Biochemist: The target is a Rieske 2Fe-2S domain-containing protein from Mucilaginibacter.

Target sequence, whose residues take no prefix: MKGFTQIQGNIFVEPCKDCGERPVVEQQKGLFIVRCPKHDSHYQTKPGFVDINDWNLKNKVHTSLGATDTKPSKEAS

Starting antibody Fv, with heavy (H:) and light (L:) chains each numbered sequentially: VH: EVQLVESGGGLVQPGGSLRLSCAASGFDLEDYITHWVRQAPGKGLEWVGAIDFDFDYLNYADSVKGRFTISADTSKNTAYLQMNSLRAEDTAVYYCAREDDDDLFFSLQYWGQGTLVTVSS VL: DIQMTQSPSSLSASVGDRVTITCRASQVIINYRAWYQQKPGKAPKLLIYALNNIGSGVPSRFSGSGSGTDFTLTISSLQPEDFATYYCQQLSTTQLTFGQGTKVEIK

Computed backbone of the complex, before any changes:
């Protein structure tokens, strides 16, 4: 399995909604996945370009900081 | 030996359509991402779009989105660029290209020789 | 979209000169870039990929480097066969993006 590539620090990305880690990029067959660095079960973008927009949409915490586990109201895009 | 050969270029009127072919040899087209890149006369390189058969992921440059479609026939080991609603600014040499042997999406190591499309009244 | 500015747009140099071509991106998402050489009437040829890796069959006088949003192609000792146009390439979030090109002419 290929190693992870870091997203440049000045690029805004949401932390992983499940663990709070800054996402990383994994390369699969010439395509890229934005994913949580720690857990395969947390959100991963569809392989393609480095789709930080999809990552950010799927990991954005709606309305209540620190309460994401009590009411999952975030819609899939 | 890896080879790509484009064909199907020619003269077409604005608003017309044309289909380009990219015949691949020395590798199976379905195992790699096929890219299309164009170059207007005297101008630079412009990426047009790409297809990956395994992930069914297609993307196109904004300038061609909605007008161009990339497809392939794996039984003929050939990719296609269907160009509709052609405009004068689509006049270019069209290349097909494949990523390098390390499967890096961005590094276009193998290129065809190109086929010229001229869109003119 | 990522804007790419390549400089200079053209240059003339003598055989043996050190030549530097610079490409600047409006932003860089991951640190991955490539350089291509194109001679008149020919398809582009990959020179440098993933910032500083030299392509297969590319002479060692070609090198890539870069930091942040700026990256460079250097030809350490220009040869007559290096007369060509050079393009940088980078990834945006939705597409590949090429610089506008630098035409290198030998005096």
């Amino acid at each position: 399995m290929k190693g992870f590539t870091q997203i440049q620090g000045n690029i805004f990305v949401e932390p992983c909604k499940d663990c709070g880690e800054r996402p990383v990029v994994e390369q699969q067959k010439g395509l890229f996945i934005v994913r949580c660095p720690k857990h395969d079960s947390h959100y991963q973008t569809k392989p393609g370009f480095v789709d930080i927009n999809d990552w950010n949409l799927k990991n954005k915490v709606h309305t209540s900081l620190g309460a994401t586990d009590t009411k999952p109201s975030k819609e899939a895009s | 030996e890896v080879q790509l050969v484009e064909s199907g270029g020619g003269l077409v009127q604005p608003g017309g359509s044309l289909r380009l072919s990219c015949a691949a040899s020395g590798f199976d087209l379905e195992d790699y991402i096929t890219h299309w890149v164009r170059q207007a006369p005297g101008k630079g390189l412009e990426w047009v779009g790409a297809i990956d058969f395994d992930f069914d992921y297609l993307n196109y440059a904004d300038s061609v989105k909605g007008r161009f479609t990339i497809s392939a026939d794996t039984s003929k080991n050939t990719a296609y660029l269907q160009m509709n609603s052609l405009r004068a600014e689509d006049t270019a040499v069209y290349y097909c290209a494949r990523e390098d042997d390390d499967d890096l999406f961005f590094s276009l190591q193998y290129w065809g020789q190109g086929t010229l499309v001229t869109v003119s009244s | 979209d990522i804007q790419m500015t390549q400089s200079p747009s053209s240059l003339s140099a003598s055989v043996g000169d050190r030549v530097t071509i610079t490409c600047r991106a409006s932003q860089v998402i991951i640190n991955y870039r490539a350089w291509y050489q194109q001679k008149p009437g020919k398809a582009p040829k990959l020179l440098i990929y993933a910032l500083n890796n030299i392509g297969s069959g590319v002479p060692s006088r070609f090198s890539g480097s870069g930091s942040g949003t700026d990256f460079t192609l250097t030809i350490s000792s220009l040869q007559p066969e290096d007369f060509a146009t050079y393009y940088c390439q980078q990834l945006s979030t939705t597409q590949l993006t090429f610089g506008q090109g630098t035409k290198v002419e030998i005096k």

Structural biologist: Every structure and binding effect here is a computational prediction, not a measurement.

Biochemist: Tell me whether L:V28Q with L:I29H affects binding.

Structural biologist: It seems to: predicted binding weakens. In CDR-L1, L:V28 only grazes Q8 and I11, but L:I29 makes a main-chain hydrogen bond with Q8 and rests against V50 and I52. The variant has no reliable pose, so I can only suspect that polar histidine suits that hydrophobic pair poorly.

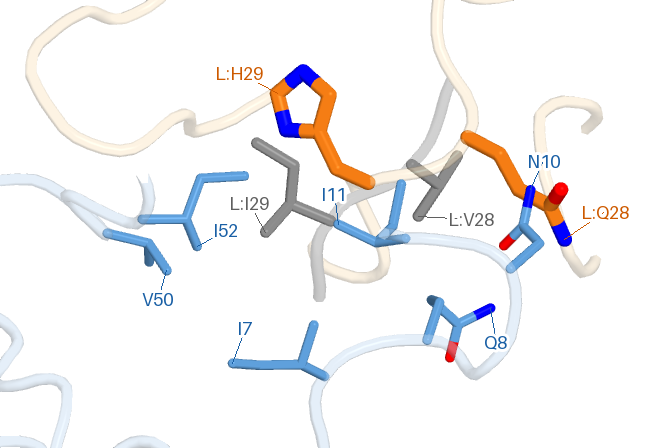
L:I29H and L:V28Q laid onto the earlier pose near Q8, I11, V50 and I52, with old side chains gray, new ones orange and target residues blue. Each close-up shows one of several predicted models, with close polar atoms joined by dashes; the discussion ignores those that don't recur across predictions.

Biochemist: What do H:F55G and L:L96R do to binding?

Structural biologist: They are predicted to weaken it, leaving the placement uncertain. Glycine removes a CDR-H2 ring that covers K29, L31 and P47, while arginine brings charge to a CDR-L3 position beside F49. Either could be costly.

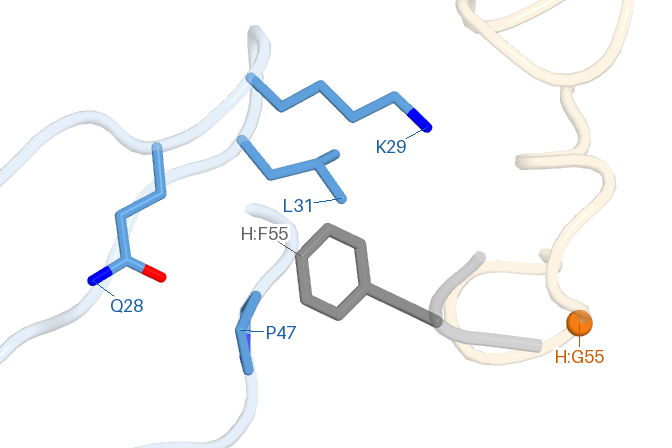
H:F55G laid onto the earlier pose near K29, L31 and P47.

Biochemist: If H:F106Y and L:S92T were the only differences from the incumbent, would binding remain the same?

Structural biologist: No, it is expected to decrease. H:F106 in CDR-H3 lies against F49, which L:S92 in CDR-L3 just brushes. An extra hydroxyl and methyl look modest, but there may be little room here. Without a dependable pose, that remains a guess.

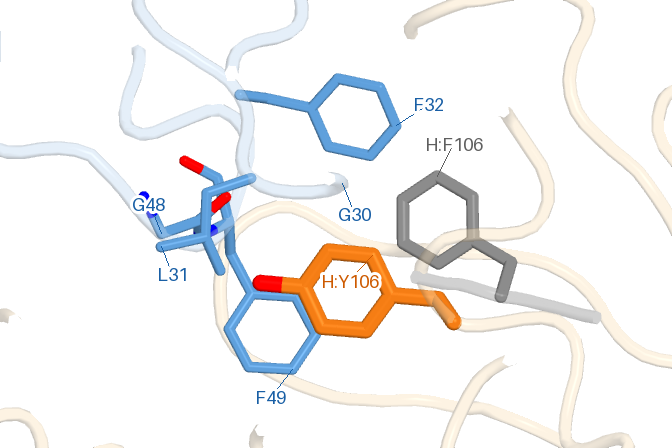
H:F106Y with G30, L31, F32 and F49.

Biochemist: Rate H:F106N with L:I29R.

Structural biologist: Harmful to predicted binding, most likely. The model cannot settle on a complex. Both edits put polar groups against hydrophobic surface, asparagine by F49 and arginine by V50 and I52, where shedding water would probably go unrewarded.

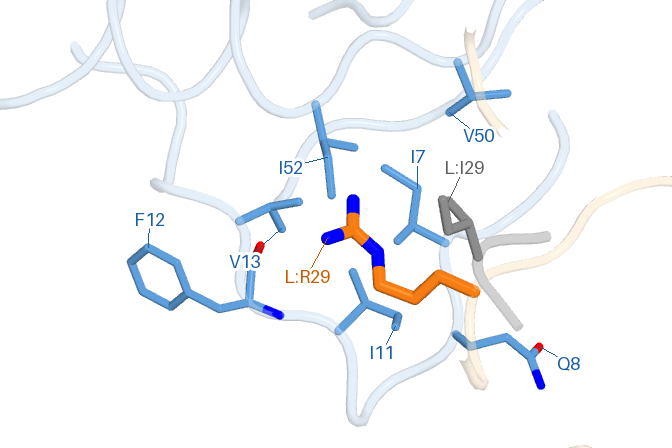
L:I29R laid onto the earlier pose near Q8, V50 and I52.

Biochemist: Summarise the binding consequence of L:I29F with L:N31G.

Structural biologist: Reduced binding is predicted, again without a trustworthy pose. Phenylalanine is hydrophobic but may be too bulky for the place by V50 and I52. L:N31 hardly reaches Q8, though glycine there could loosen CDR-L1.

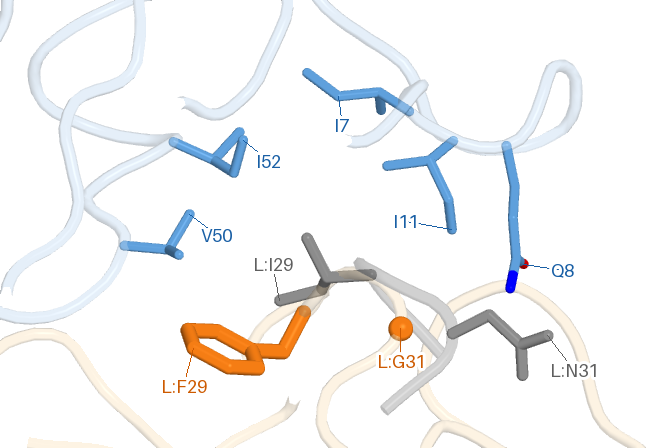
L:I29F and L:N31G with Q8, V50 and I52.

Biochemist: Tell me whether H:D52Q with L:Y32F affects binding.

Structural biologist: It seems to: predicted binding improves, and this becomes the incumbent. In CDR-H2, the longer, neutral glutamine keeps aspartate's contact with L31 and adds a hydrogen bond to the K29 backbone. Position L:32 in CDR-L1 has no lasting target contact either way. CDR-H3 also rearranges: H:L104 bonds to Q27 and H:F106 reaches L31, while H:F105 leaves G30 and L31. I cannot assign the gain to one edit.

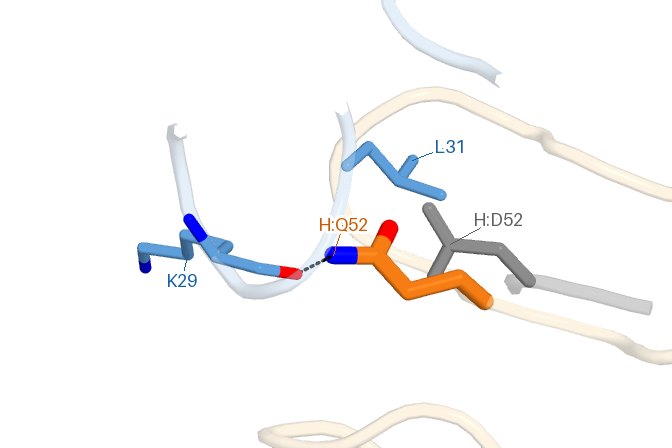
H:D52Q with K29 and L31.

Biochemist: What do H:Y57F and H:D103Y do?

Structural biologist: They strengthen modelled binding, and both are carried forward. H:F57 in CDR-H2 meets L31, G48 and F49 just as tyrosine did, so the hydroxyl looks dispensable. In CDR-H3, an aspartate that merely skims Q27 becomes a tyrosine that makes a backbone hydrogen bond with it and lies over K29 and G30. That added surface may help, although H:L104 loses its own bond to Q27.

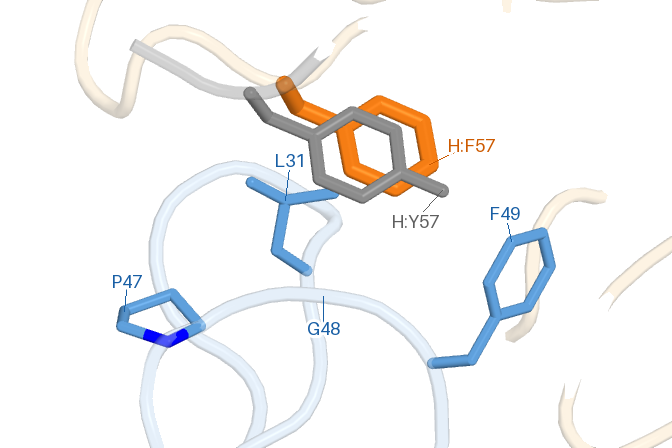
H:Y57F with L31, G48 and F49.

Biochemist: With only H:L104T, H:F106L and L:L91D changed from the incumbent, would binding remain the same?

Structural biologist: No, the prediction is a decrease. Position H:104 stays marginal to Q27. H:F106 now spans G30, L31, F32 and F49, and leucine keeps only the last two. In CDR-L3, L:L91 touches both F32 and F49, whereas aspartate loses F32 and sets a charge against F49. Poorer hydrophobic coverage is a plausible cause.

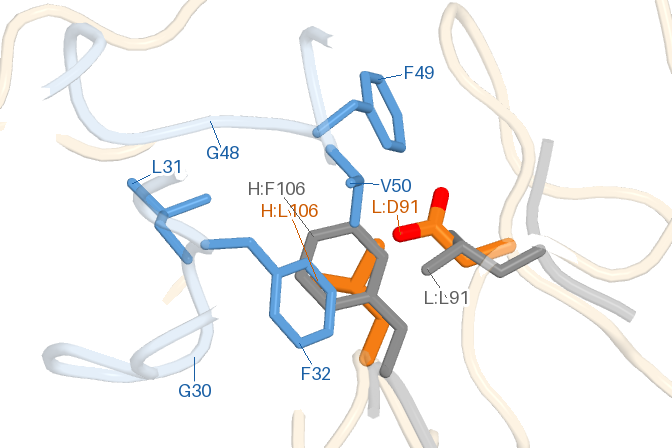
H:F106L and L:L91D with L31, F32 and F49.

Biochemist: Rate H:F55I with H:L104S.

Structural biologist: Neutral in the predictions, most likely, so the incumbent stays. Isoleucine retains L31 and P47 and trades Q28 for K29, suggesting that H:55 needs no aromatic ring. Serine at H:104 remains peripheral. The H:Q52 bond to K29 and the H:F105 bond to Q27 disappear at no evident net cost.

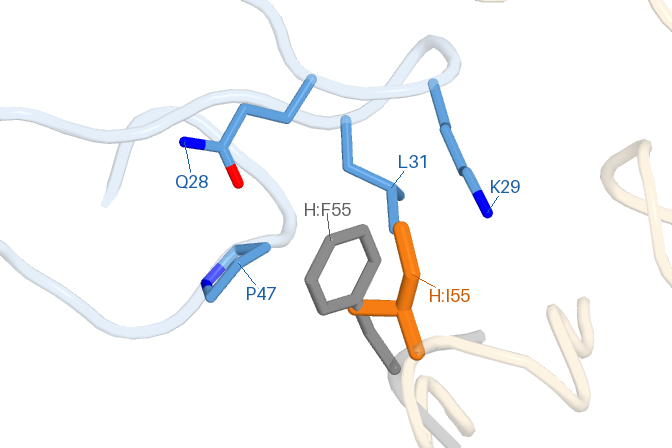
H:F55I with Q28, K29, L31 and P47.

Biochemist: Summarise the consequence of H:Y103V, H:F106L and L:V28E.

Structural biologist: Reduced computed binding. The pose shifts, valine at H:103 gives up Q27, K29 and G30, and leucine at H:106 scarcely reaches F49. Glutamate at L:28 loses the faint contacts with Q8 and I11. Shrinking two rings together probably leaves CDR-H3 with too little grip.

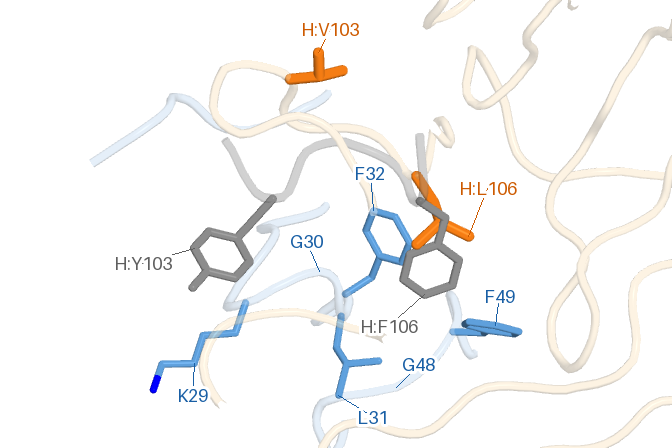
H:F106L and H:Y103V with K29, G30, L31 and F49.

Biochemist: Tell me whether H:Q52A, H:N59F and L:I29N affect binding.

Structural biologist: They seem to: modelled binding weakens. Alanine loses the K29 hydrogen bond and most contact with L31. At H:59 in CDR-H2, either residue meets F49. Asparagine at L:29 still bonds to Q8 but abandons V50 and I52, and L:I30 comes off T5 and F32. New contacts from L:N31 and L:F32 apparently fail to compensate.

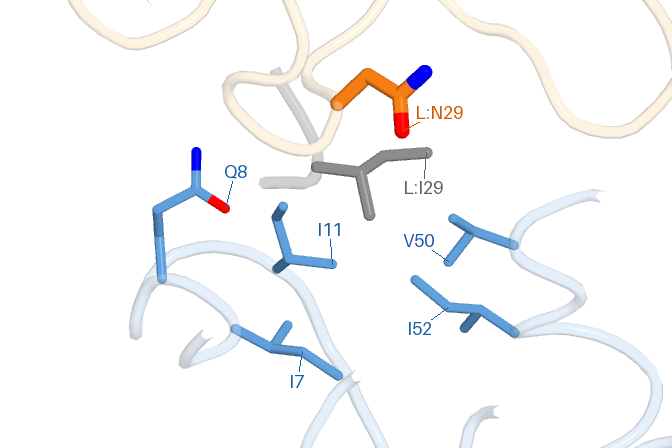
L:I29N with Q8, V50 and I52.

Biochemist: What do H:N59S, H:F106Y and L:I29T do?

Structural biologist: They weaken predicted binding greatly. Serine still meets F49, but tyrosine at H:106 loses G30 and L31, and H:Y103 detaches from Q27, K29 and G30. Threonine, though branched like isoleucine, is more polar and holds Q8 without V50 or I52. Damage in both loops presumably outweighs a new salt bridge from H:D31 to K29.

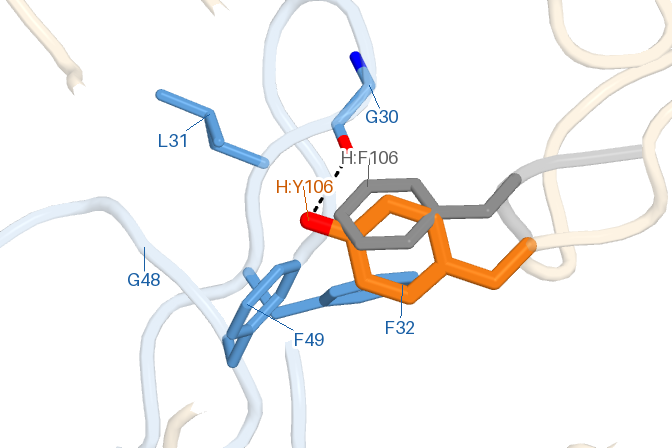
H:F106Y with G30, L31, F32 and F49.

Biochemist: If H:Q52M and L:I29V were the only differences, would binding remain the same?

Structural biologist: Yes, it is expected to be about the same, and neither is kept. Methionine keeps L31 and replaces the K29 hydrogen bond with packing. Valine preserves the Q8 main-chain bond and both V50 and I52. Threonine has nearly the same shape, so L:29 seems to favor a compact, fully nonpolar side chain.

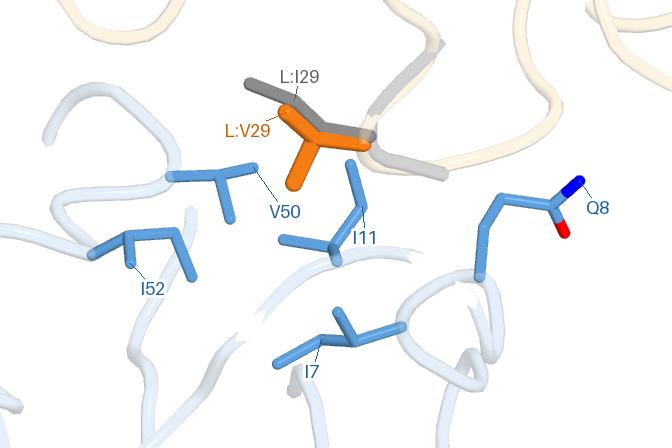
L:I29V with Q8, V50 and I52.

Biochemist: Rate L:I30R with L:N31R.

Structural biologist: Very harmful to predicted binding, most likely. No convincing pose emerges. In the incumbent, L:I30 nestles against T5, F32 and V50, while L:N31 skirts Q6 and Q8. Two long, charged side chains probably fit badly at this largely hydrophobic patch.

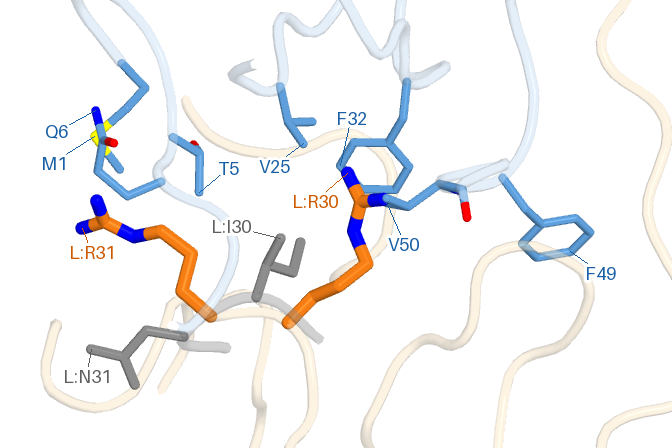
L:I30R and L:N31R laid onto the earlier pose near T5, Q6, F32 and V50.

Biochemist: Summarise the consequence of H:N59F with H:Y103F.

Structural biologist: Essentially unaltered binding is predicted, so the incumbent stands. H:F59 meets F49 as asparagine does. H:F103 keeps the backbone bond with Q27 and the contacts with K29 and G30, which suggests that the ring matters more than its hydroxyl.

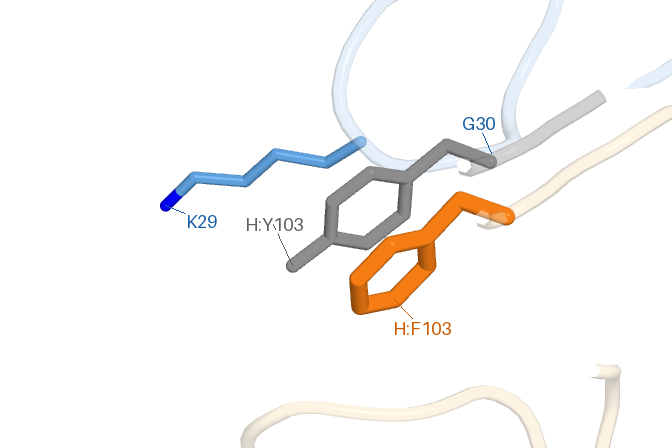
H:Y103F with K29 and G30.

Biochemist: Tell me whether H:F106G with L:Q95P affects binding.

Structural biologist: It seems to: computed binding weakens. Glycine removes the ring spanning G30, L31, F32 and F49, leaving only glancing contacts and probably a gap. Proline ends a slight CDR-L3 contact with F49 and could constrain that loop. Farther off, L:I29 loses its main-chain bond with Q8.

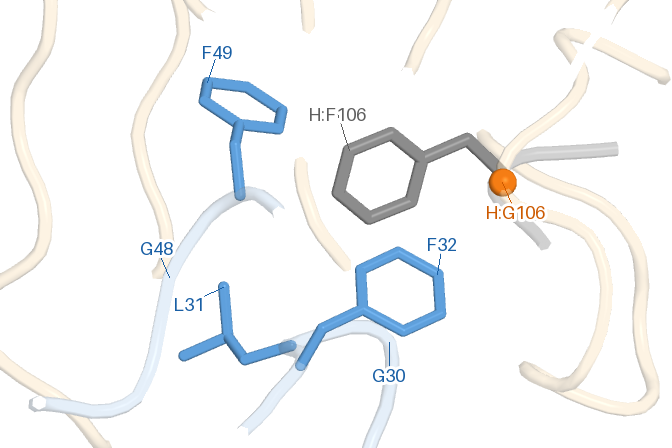
H:F106G with G30, L31, F32 and F49.

Biochemist: What do H:I33A, H:D102G and L:L91V do?

Structural biologist: They strengthen predicted binding greatly, making a new incumbent. In CDR-H1, alanine gives up L31, keeps G30 and gains a main-chain hydrogen bond with K29. H:E99 in CDR-H3 now bonds to the G30 backbone, while H:Q52 trades its K29 bond for packing. Glycine at H:102 just reaches Q27, where aspartate had no stable contact, and L:V91 retains F32 and F49. Smaller side chains may let the target's K29–G30 loop settle closer, but no edit is tested alone.

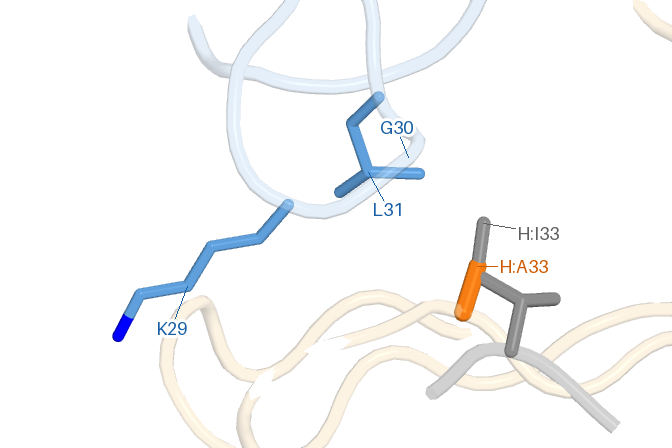
H:I33A with K29, G30 and L31.

Biochemist: With only H:E30D and L:T94S changed from this incumbent, would binding remain the same?

Structural biologist: No, it is predicted to decrease. Before and after, H:30 in CDR-H1 only grazes K29, and L:94 in CDR-L3 only grazes F49, so their own contacts don't explain it. The effect may be indirect, since H:F105 loses its bond to Q27 and L:I30 leaves T5.

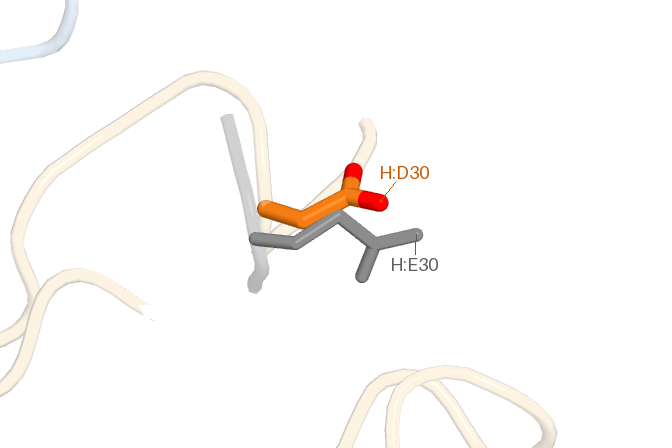
H:E30D, with no target residue close enough to be drawn.

Biochemist: Which design is best overall?

Structural biologist: The one carrying H:I33A, H:D52Q, H:Y57F, H:D102G, H:D103Y, L:Y32F and L:L91V. It is predicted to bind far better than the start, with a confidently modelled interface.

Its sequence is: VH: EVQLVESGGGLVQPGGSLRLSCAASGFDLEDYATHWVRQAPGKGLEWVGAIQFDFDFLNYADSVKGRFTISADTSKNTAYLQMNSLRAEDTAVYYCAREDDGYLFFSLQYWGQGTLVTVSS VL: DIQMTQSPSSLSASVGDRVTITCRASQVIINFRAWYQQKPGKAPKLLIYALNNIGSGVPSRFSGSGSGTDFTLTISSLQPEDFATYYCQQVSTTQLTFGQGTKVEIK

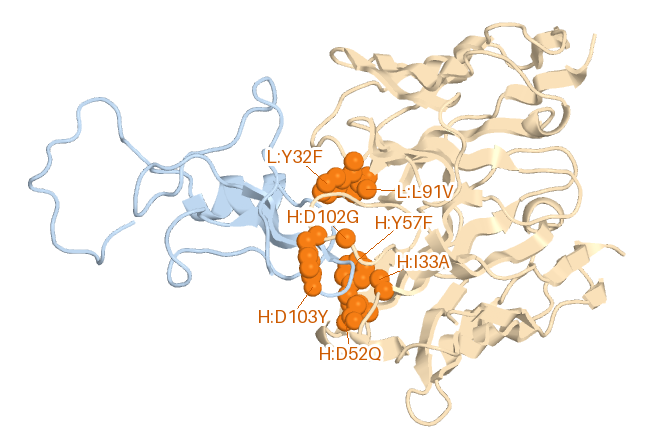
The whole final complex, with the target pale blue, the binder pale orange and side chains that differ from the start as orange spheres.

Biochemist: What does this target want from a binder?

Structural biologist: The predictions favor a close approach to the K29–G30 loop, with small H:A33 and H:E99 hydrogen bonding to its backbone and H:D54 forming a salt bridge with K29. Around L31, they favor a long, uncharged side chain at H:52 and hydrophobic ones at H:55 and H:57.

F32 and F49 call for nonpolar cover, supplied by H:W47, H:F57, H:F106, L:V91 and L:L96. Phenylalanine looks safest at H:106, since every step replacing it fares worse. CDR-L1 does best with isoleucine or valine at L:29, whose backbone pairs with Q8, and isoleucine at L:30 against T5, V25 and V50.

The predictions disfavor polar or bulky residues at L:29, charge at L:30 or L:91, and stripping H:55 to glycine. Every step combines edits, so these preferences remain inferences.